The target is a bacterial cyclophilin-like domain-containing protein.

Target sequence: MEGKNKINIQIGENVLTATLVENSSAEALFAMLEAGPLTIHMNDYAGMEKVGSIGKLLPTNDQHIKAKPCDLILYLGDSLVIYYESNSWNFTRLGRIEGVTQKELKMILGRGDVTAVLTPAEKETN

Starting nanobody, numbered sequentially along the chain: EVQLVESGGGLVQAGGSLRLSCVASGIDISSDQLAWYRQPPGNERDWVATILEDGTKYADSVKGRFTVSRDNAKNTLYLQMNSLEPEDTATYYCWDRRSRIWGQGTLVTVSS

Computed backbone of the complex, before any changes:
Amino acid sequence: MEGKNKINIQIGENVLTATLVENSSAEALFAMLEAGPLTIHMNDYAGMEKVGSIGKLLPTNDQHIKAKPCDLILYLGDSLVIYYESNSWNFTRLGRIEGVTQKELKMILGRGDVTAVLTPAEKETN
Amino acid sequence: EVQLVESGGGLVQAGGSLRLSCVASGIDISSDQLAWYRQPPGNERDWVATILEDGTKYADSVKGRFTVSRDNAKNTLYLQMNSLEPEDTATYYCWDRRSRIWGQGTLVTVSS
Repeated sequence: MEGKNKINIQIGENVLTATLVENSSAEALFAMLEAGPLTIHMNDYAGMEKVGSIGKLLPTNDQHIKAKPCDLILYLGDSLVIYYESNSWNFTRLGRIEGVTQKELKMILGRGDVTAVLTPAEKETN
Repeated sequence: EVQLVESGGGLVQAGGSLRLSCVASGIDISSDQLAWYRQPPGNERDWVATILEDGTKYADSVKGRFTVSRDNAKNTLYLQMNSLEPEDTATYYCWDRRSRIWGQGTLVTVSS
């Protein structure tokens, strides 16, 4: 049985766990994290998302989708987006934060900018 | 080359109205997500409004008073500001998310 890749996202004192989808974009992101932690300075945008540069251009798999709270999105191949509200656009899906509600996610993210540190997490087994 | 040029700022009395324009070149505003921001004197740039696929989002401080619209033939984004308050005093900027280009800004001063 094959498990999906998981990552940790540290924001302040909180650590969120996300499960990545199986596509070339998410695989490229995970490969970066295997080479070392990734620190992303993220801005709040439009009261719906935190967004920041990955610092590298990744493969895209854009589709017109409705991003929902807790979704992780790749925008324009170079930006990580954490949604805490909904938005529809041409996005590449990367994964989803697990184990928290929208309300809990918004509390962890807070107002304004955040710094996110991404690392690999232990894969879900079998 | 993407350029955004704001205009329409000026001095207005509290309770008054003003319409700002953002003329775009190098992009087609009908196919992009554009936003208005403002920077009050001595403060950081604050988000005001964003035009999205399924409507427009507004900051709480401006809801019901400000309205975003666009004229595709003129490639121009507008911000209609009504019931202006002294706290609305700021330099107003438009921003294109896809190109990440800012305009140069237009100053709005609201006096009591």

All structures and outcomes here come from a structural model, so they are plausible predictions that no measurement has confirmed.

Trial 1. With the starting nanobody as the template, what do S31Y in CDR1 and R100E in CDR3 do?

Prediction: The modelled interaction gets much weaker, with no reliable pose. Binder Ser31 only grazed target Trp89, but binder Arg100 formed a salt bridge with target Asp78 and a hydrogen bond to Ser79. Glutamate would face Asp78 with a like charge, a plausible cause.

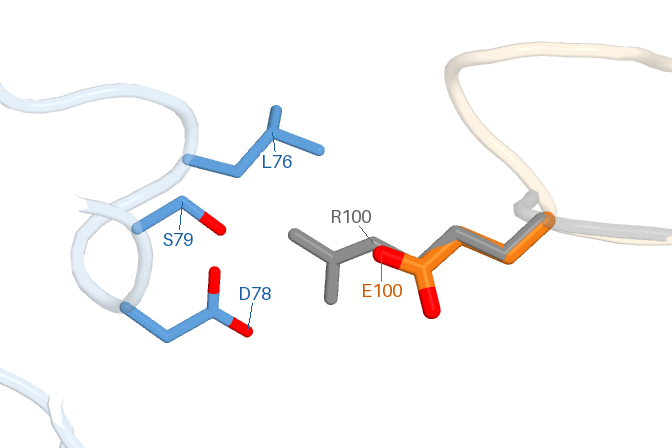
R100E, overlaid on the earlier pose, near target Leu76, Asp78 and Ser79, with the old side chain gray, the new one orange and target residues blue. Here and below, any dashes link polar atoms that lie close in one sampled model; only those that persist from model to model count as bonds in the text.

Trial 2. How does the template respond to E53D in CDR2 and R97Y in CDR3?

Prediction: Computed affinity falls sharply, and the placement becomes uncertain. Binder Glu53 hydrogen-bonded to target His64 and rested against His64 and Trp89; aspartate may be too short for this. Binder Arg97 lay against target Tyr45 and Tyr75 while pairing with Glu49, a salt bridge tyrosine cannot make.

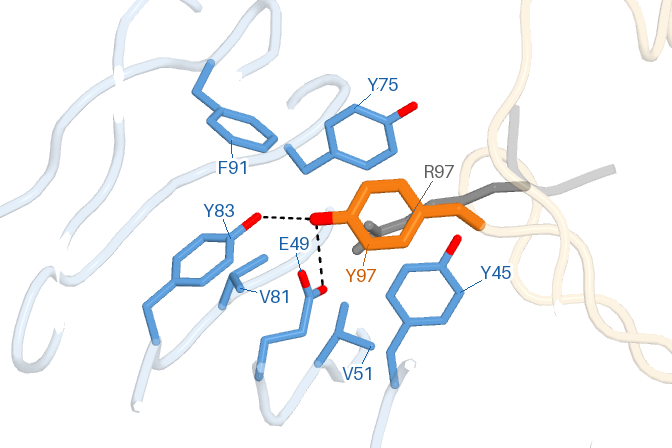
R97Y with target Tyr45, Glu49 and Tyr75.

Trial 3. What follows from R97H and R100L, both in CDR3?

Prediction: The pair is computed to be strongly unfavorable, leaving no dependable complex. Histidine is short and mostly neutral, and leucine is nonpolar, so the salt bridges to target Glu49 and Asp78 are probably both lost.

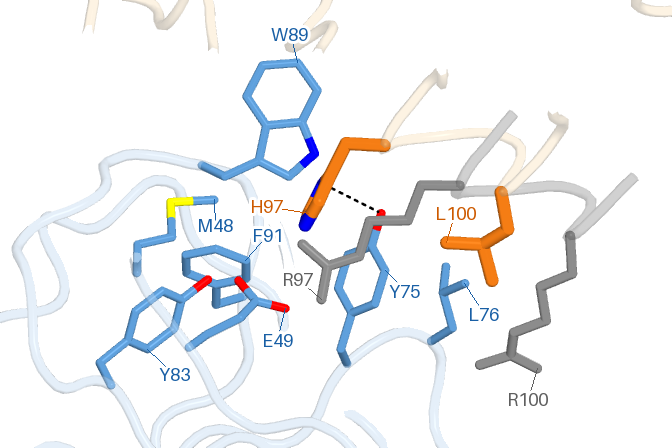
R97H and R100L with target Glu49, Tyr75 and Leu76.

Trial 4. How do E53L and R97S fare?

Prediction: This variant comes out far behind, and the model cannot place it confidently. Leucine cannot hydrogen-bond to target His64. Serine has neither arginine's length to lie along target Tyr45 and Tyr75 nor its charge for Glu49. Either loss could be responsible.

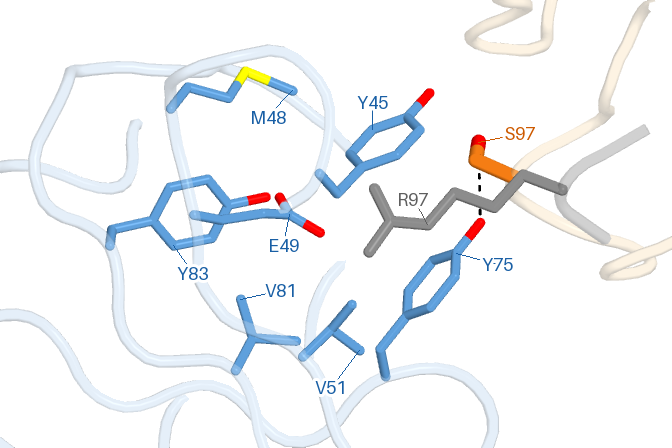
R97S with target Tyr45, Glu49 and Tyr75.

Trial 5. What happens with R97F and R100Q?

Prediction: The modelled interaction gets weaker, though less drastically, and the pose is again unreliable. Phenylalanine might pack against the target's tyrosines and glutamine might hydrogen-bond to its Ser79, but neither offers a positive charge to its acidic residues.

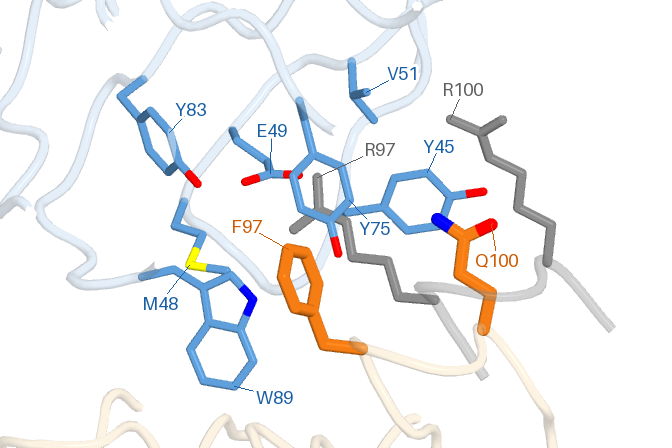
R97F and R100Q with target Tyr45, Glu49 and Tyr75.

Trial 6. What is the effect of A35Y in CDR1 and R98F in CDR3?

Prediction: Together they are predicted to diminish binding greatly, with no settled pose. Binder Ala35 lay at the edge of contact with target Tyr45, and binder Arg98 rested on target Leu76. Phenylalanine could in principle suit a leucine, so crowding by the larger Tyr35 is one possible explanation.

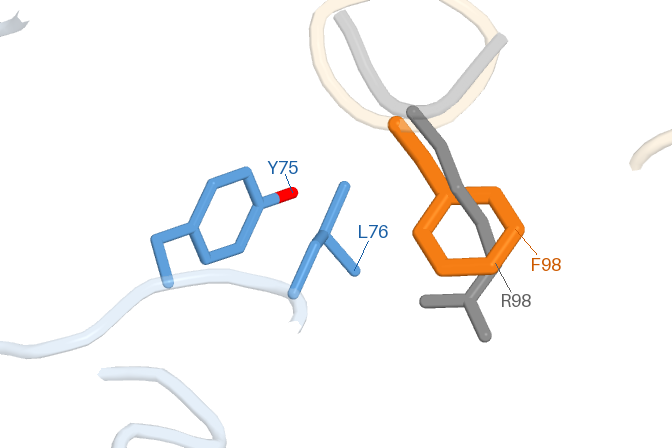
R98F with target Tyr75 and Leu76.

Trial 7. Where do L52F and E53G, neighbors in CDR2, leave the design?

Prediction: It falls far behind in the prediction and lacks a trustworthy pose. Binder Leu52 sat against target Met48, where a rigid ring may fit less well. Glycine removes the side chain that engaged target His64 and Trp89, and may loosen the loop.

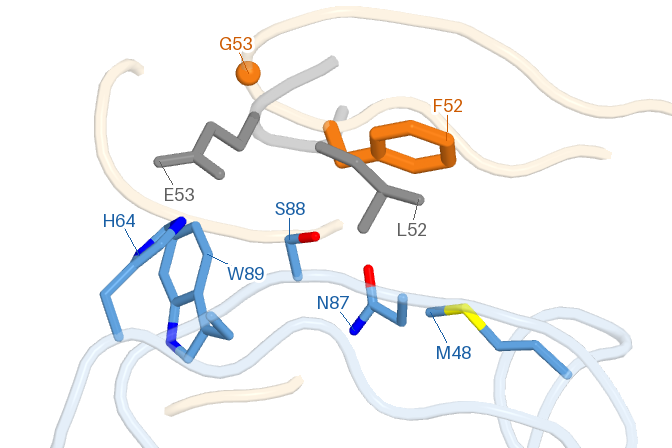
E53G and L52F with target Met48, His64 and Trp89.

Trial 8. What do K57R in CDR2 and R98P in CDR3 bring?

Prediction: The modelled interaction gets stronger, and this variant becomes the template. Binder Lys57 contacted target Met48; arginine, with its broad, flat tip, also reaches Ala46. Binder position 98 shifts from target Leu76 to Trp89, whose flat face suits a proline ring. Binder Arg100 takes over Leu76, while binder Glu53 loses its packing on Trp89. Either substitution could account for the gain.

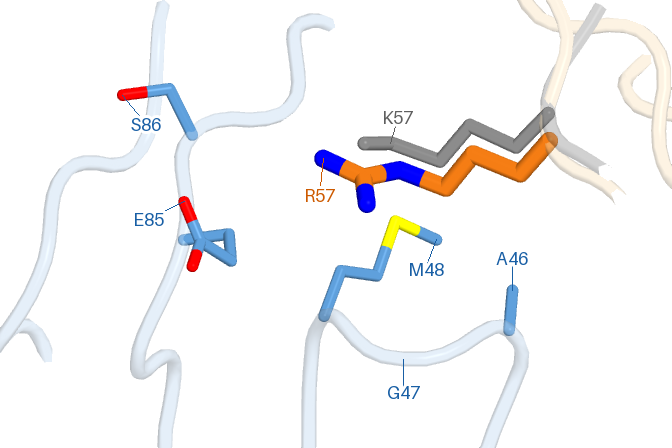
K57R with target Ala46, Gly47, Met48 and Glu85.

Trial 9. How does this template take T50E in CDR2 and R97I?

Prediction: Expected affinity falls steeply, and no convincing complex emerges. Binder Thr50 hydrogen-bonded to target Tyr45, and a longer, charged glutamate may not fit there. Isoleucine is hydrophobic enough for the target's tyrosines but cannot pair with its Glu49.

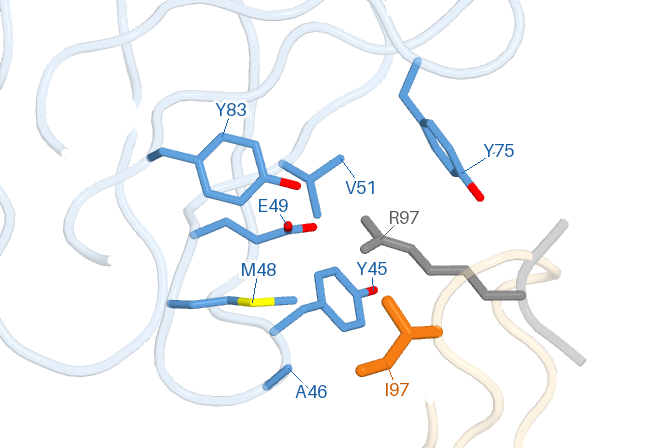
R97I with target Tyr45, Glu49 and Tyr75.

Trial 10. What results from S31D and P98E?

Prediction: They are computed to be favorable, and both enter the template. Binder Asp31, like the serine, only brushes target Trp89. Binder Glu98 replaces proline's packing with a hydrogen bond to Trp89, whose ring NH can donate to a carboxylate. Binder Glu53 regains Trp89 and also contacts target Ser88. These contacts may explain the gain, though neither substitution is tested alone.

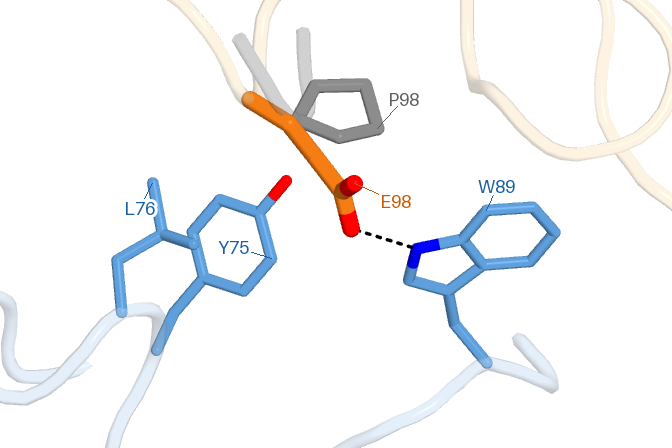
P98E with target Tyr75, Leu76 and Trp89.

Trial 11. How do Q33E in CDR1 and D54E in CDR2 compare with the template?

Prediction: Computed affinity rises, and both are carried forward. Binder Gln33 lay against target Trp89, whereas Glu33 hydrogen-bonds to target Asn87, whose amide is a good partner for a carboxylate. Binder position 54 only skims target Ser88 before and after, and binder Glu53 loses its packing on Ser88. The new hydrogen bond is a plausible but unproven cause.

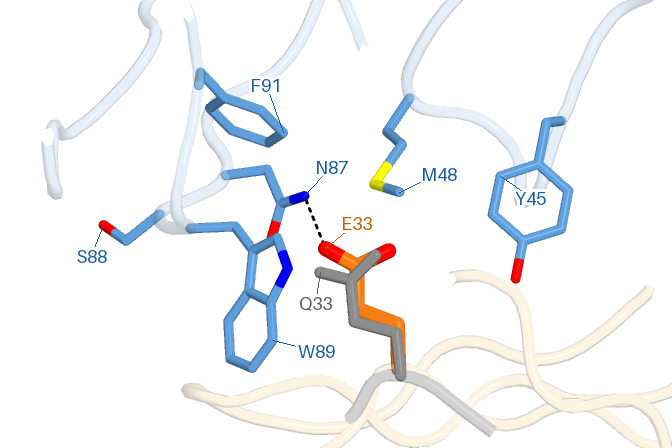
Q33E with target Asn87, Ser88 and Trp89.

Trial 12. What comes of E98Y and R100Y?

Prediction: The modelled interaction weakens greatly, and the pose becomes doubtful. In the current template, binder Glu98 makes only marginal contact with target Tyr75, Leu76 and Trp89. Binder Arg100 has more to lose, engaging target Leu76, Asp78 and Ser79, and tyrosine cannot reproduce its salt bridge.

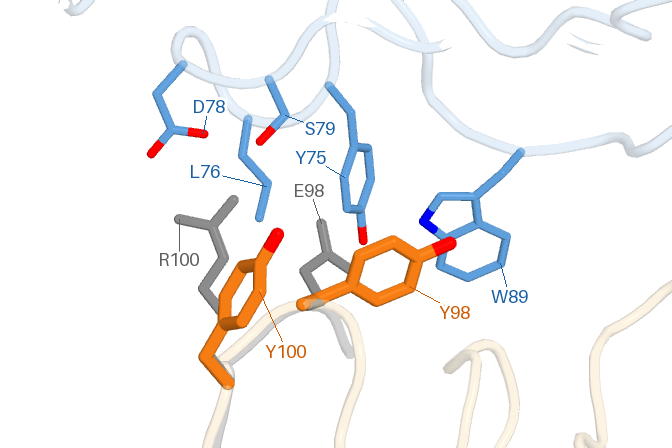
R100Y and E98Y, overlaid on the earlier pose, with target Leu76, Asp78, Ser79 and Trp89.

Trial 13. What do D31E and E33V do in CDR1?

Prediction: They are computed to be highly unfavorable, with no secure placement. The first only lengthens an acid at the fringe of target Trp89. Valine, short and nonpolar, gives up the hydrogen bond to target Asn87 and seems the likelier cause.

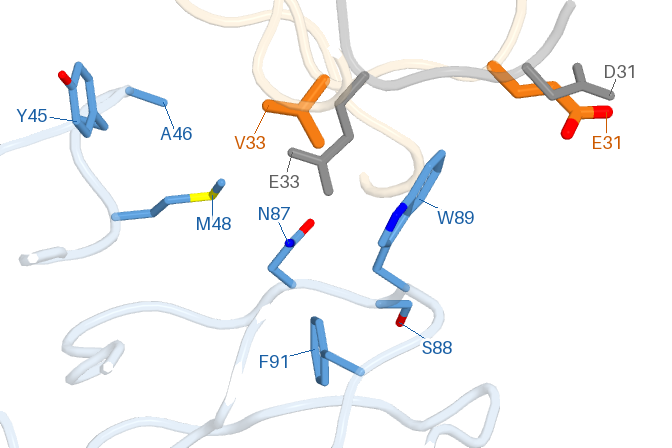
E33V and D31E with target Asn87, Ser88 and Trp89.

Trial 14. How do R57N and R97V turn out?

Prediction: The pair is expected to diminish binding sharply, and the model finds no reliable pose. Binder Arg57 now lies against target Ala46, Met48 and Glu85 and hydrogen-bonds to the Gly47 backbone, a span probably beyond asparagine. Valine at binder position 97 also forfeits the salt bridge to target Glu49.

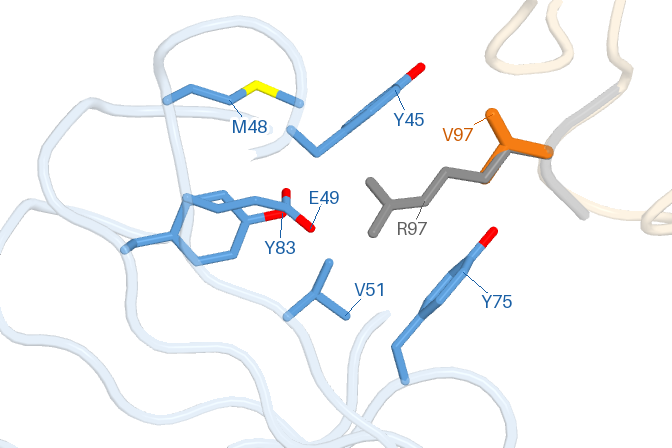
R97V, overlaid on the earlier pose, with target Tyr45, Glu49 and Tyr75.

Trial 15. What happens with A35S and R100L?

Prediction: The variant lands far behind in the model, with an uncertain pose. Serine is a small change for a residue hardly touching target Tyr45. Leucine could keep contact with target Leu76 but cannot bond to Asp78 or Ser79, which suggests that binder position 100 needs more than packing.

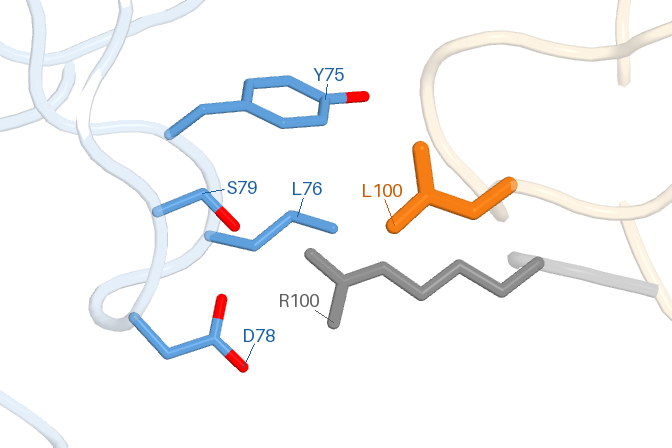
R100L with target Leu76, Asp78 and Ser79.

Trial 16. What is the outcome of T50D and R57N?

Prediction: Modelled affinity falls a long way, and no dependable complex forms. Binder Thr50 both packed and hydrogen-bonded with target Tyr45; aspartate lacks its methyl group and may bury a charge. Asparagine again sacrifices the reach of binder Arg57 across target Ala46, Gly47, Met48 and Glu85.

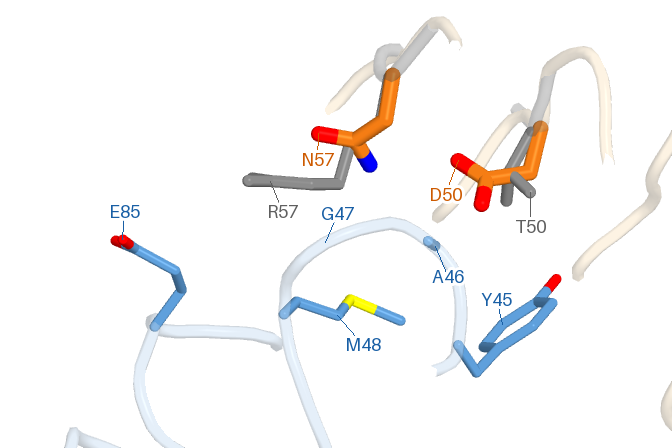
R57N and T50D, overlaid on the earlier pose, with target Tyr45, Ala46, Gly47, Met48 and Glu85.

The best design is the template from trial 11, carrying S31D, Q33E, D54E, K57R and R98E. It comes out far ahead of the start in the prediction, with a confidently modelled interface.

Its sequence: EVQLVESGGGLVQAGGSLRLSCVASGIDISDDELAWYRQPPGNERDWVATILEEGTRYADSVKGRFTVSRDNAKNTLYLQMNSLEPEDTATYYCWDRESRIWGQGTLVTVSS

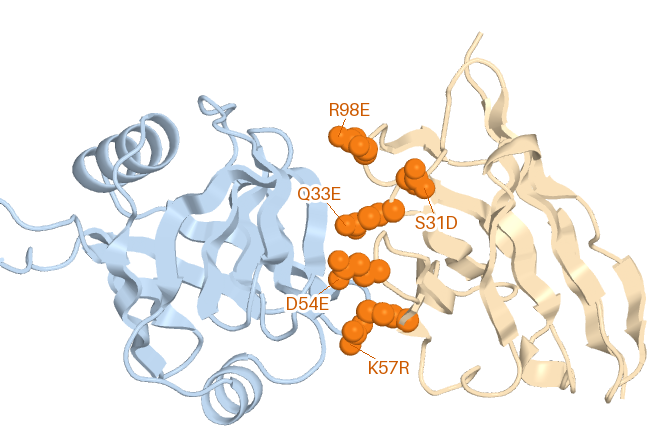
The whole final complex, with the target pale blue, the binder pale orange and side chains that differ from the start as orange spheres.

For this target, the predictions favor arginine at binder positions 97 and 100, where length provides packing and charge provides a salt bridge. Arg97 meets target Tyr45, Tyr75 and Glu49, and Arg100 meets target Leu76, Asp78 and Ser79. They also favor arginine at binder position 57, spanning the target's Ala46 to Met48 and Glu85, and glutamates at 33 and 53 to hydrogen-bond with target Asn87 and His64.

Small, neutral Thr50 and hydrophobic Leu52 on the binder suit target Tyr45 and Met48. Binder Trp95, Trp47 and Asp60, never varied, contact target Tyr45, Ala46 and Arg111 respectively. Binder positions 31, 54 and 98 are peripheral and accommodate acids.

The predictions argue against replacing the three arginines with shorter or uncharged residues, shortening Glu53, placing an acid at 50 or valine at 33, and adding aromatic bulk at 31, 35, 52 or 98. Because every trial changed two residues, these preferences are inferences, best supported at the repeatedly tested positions 97 and 100.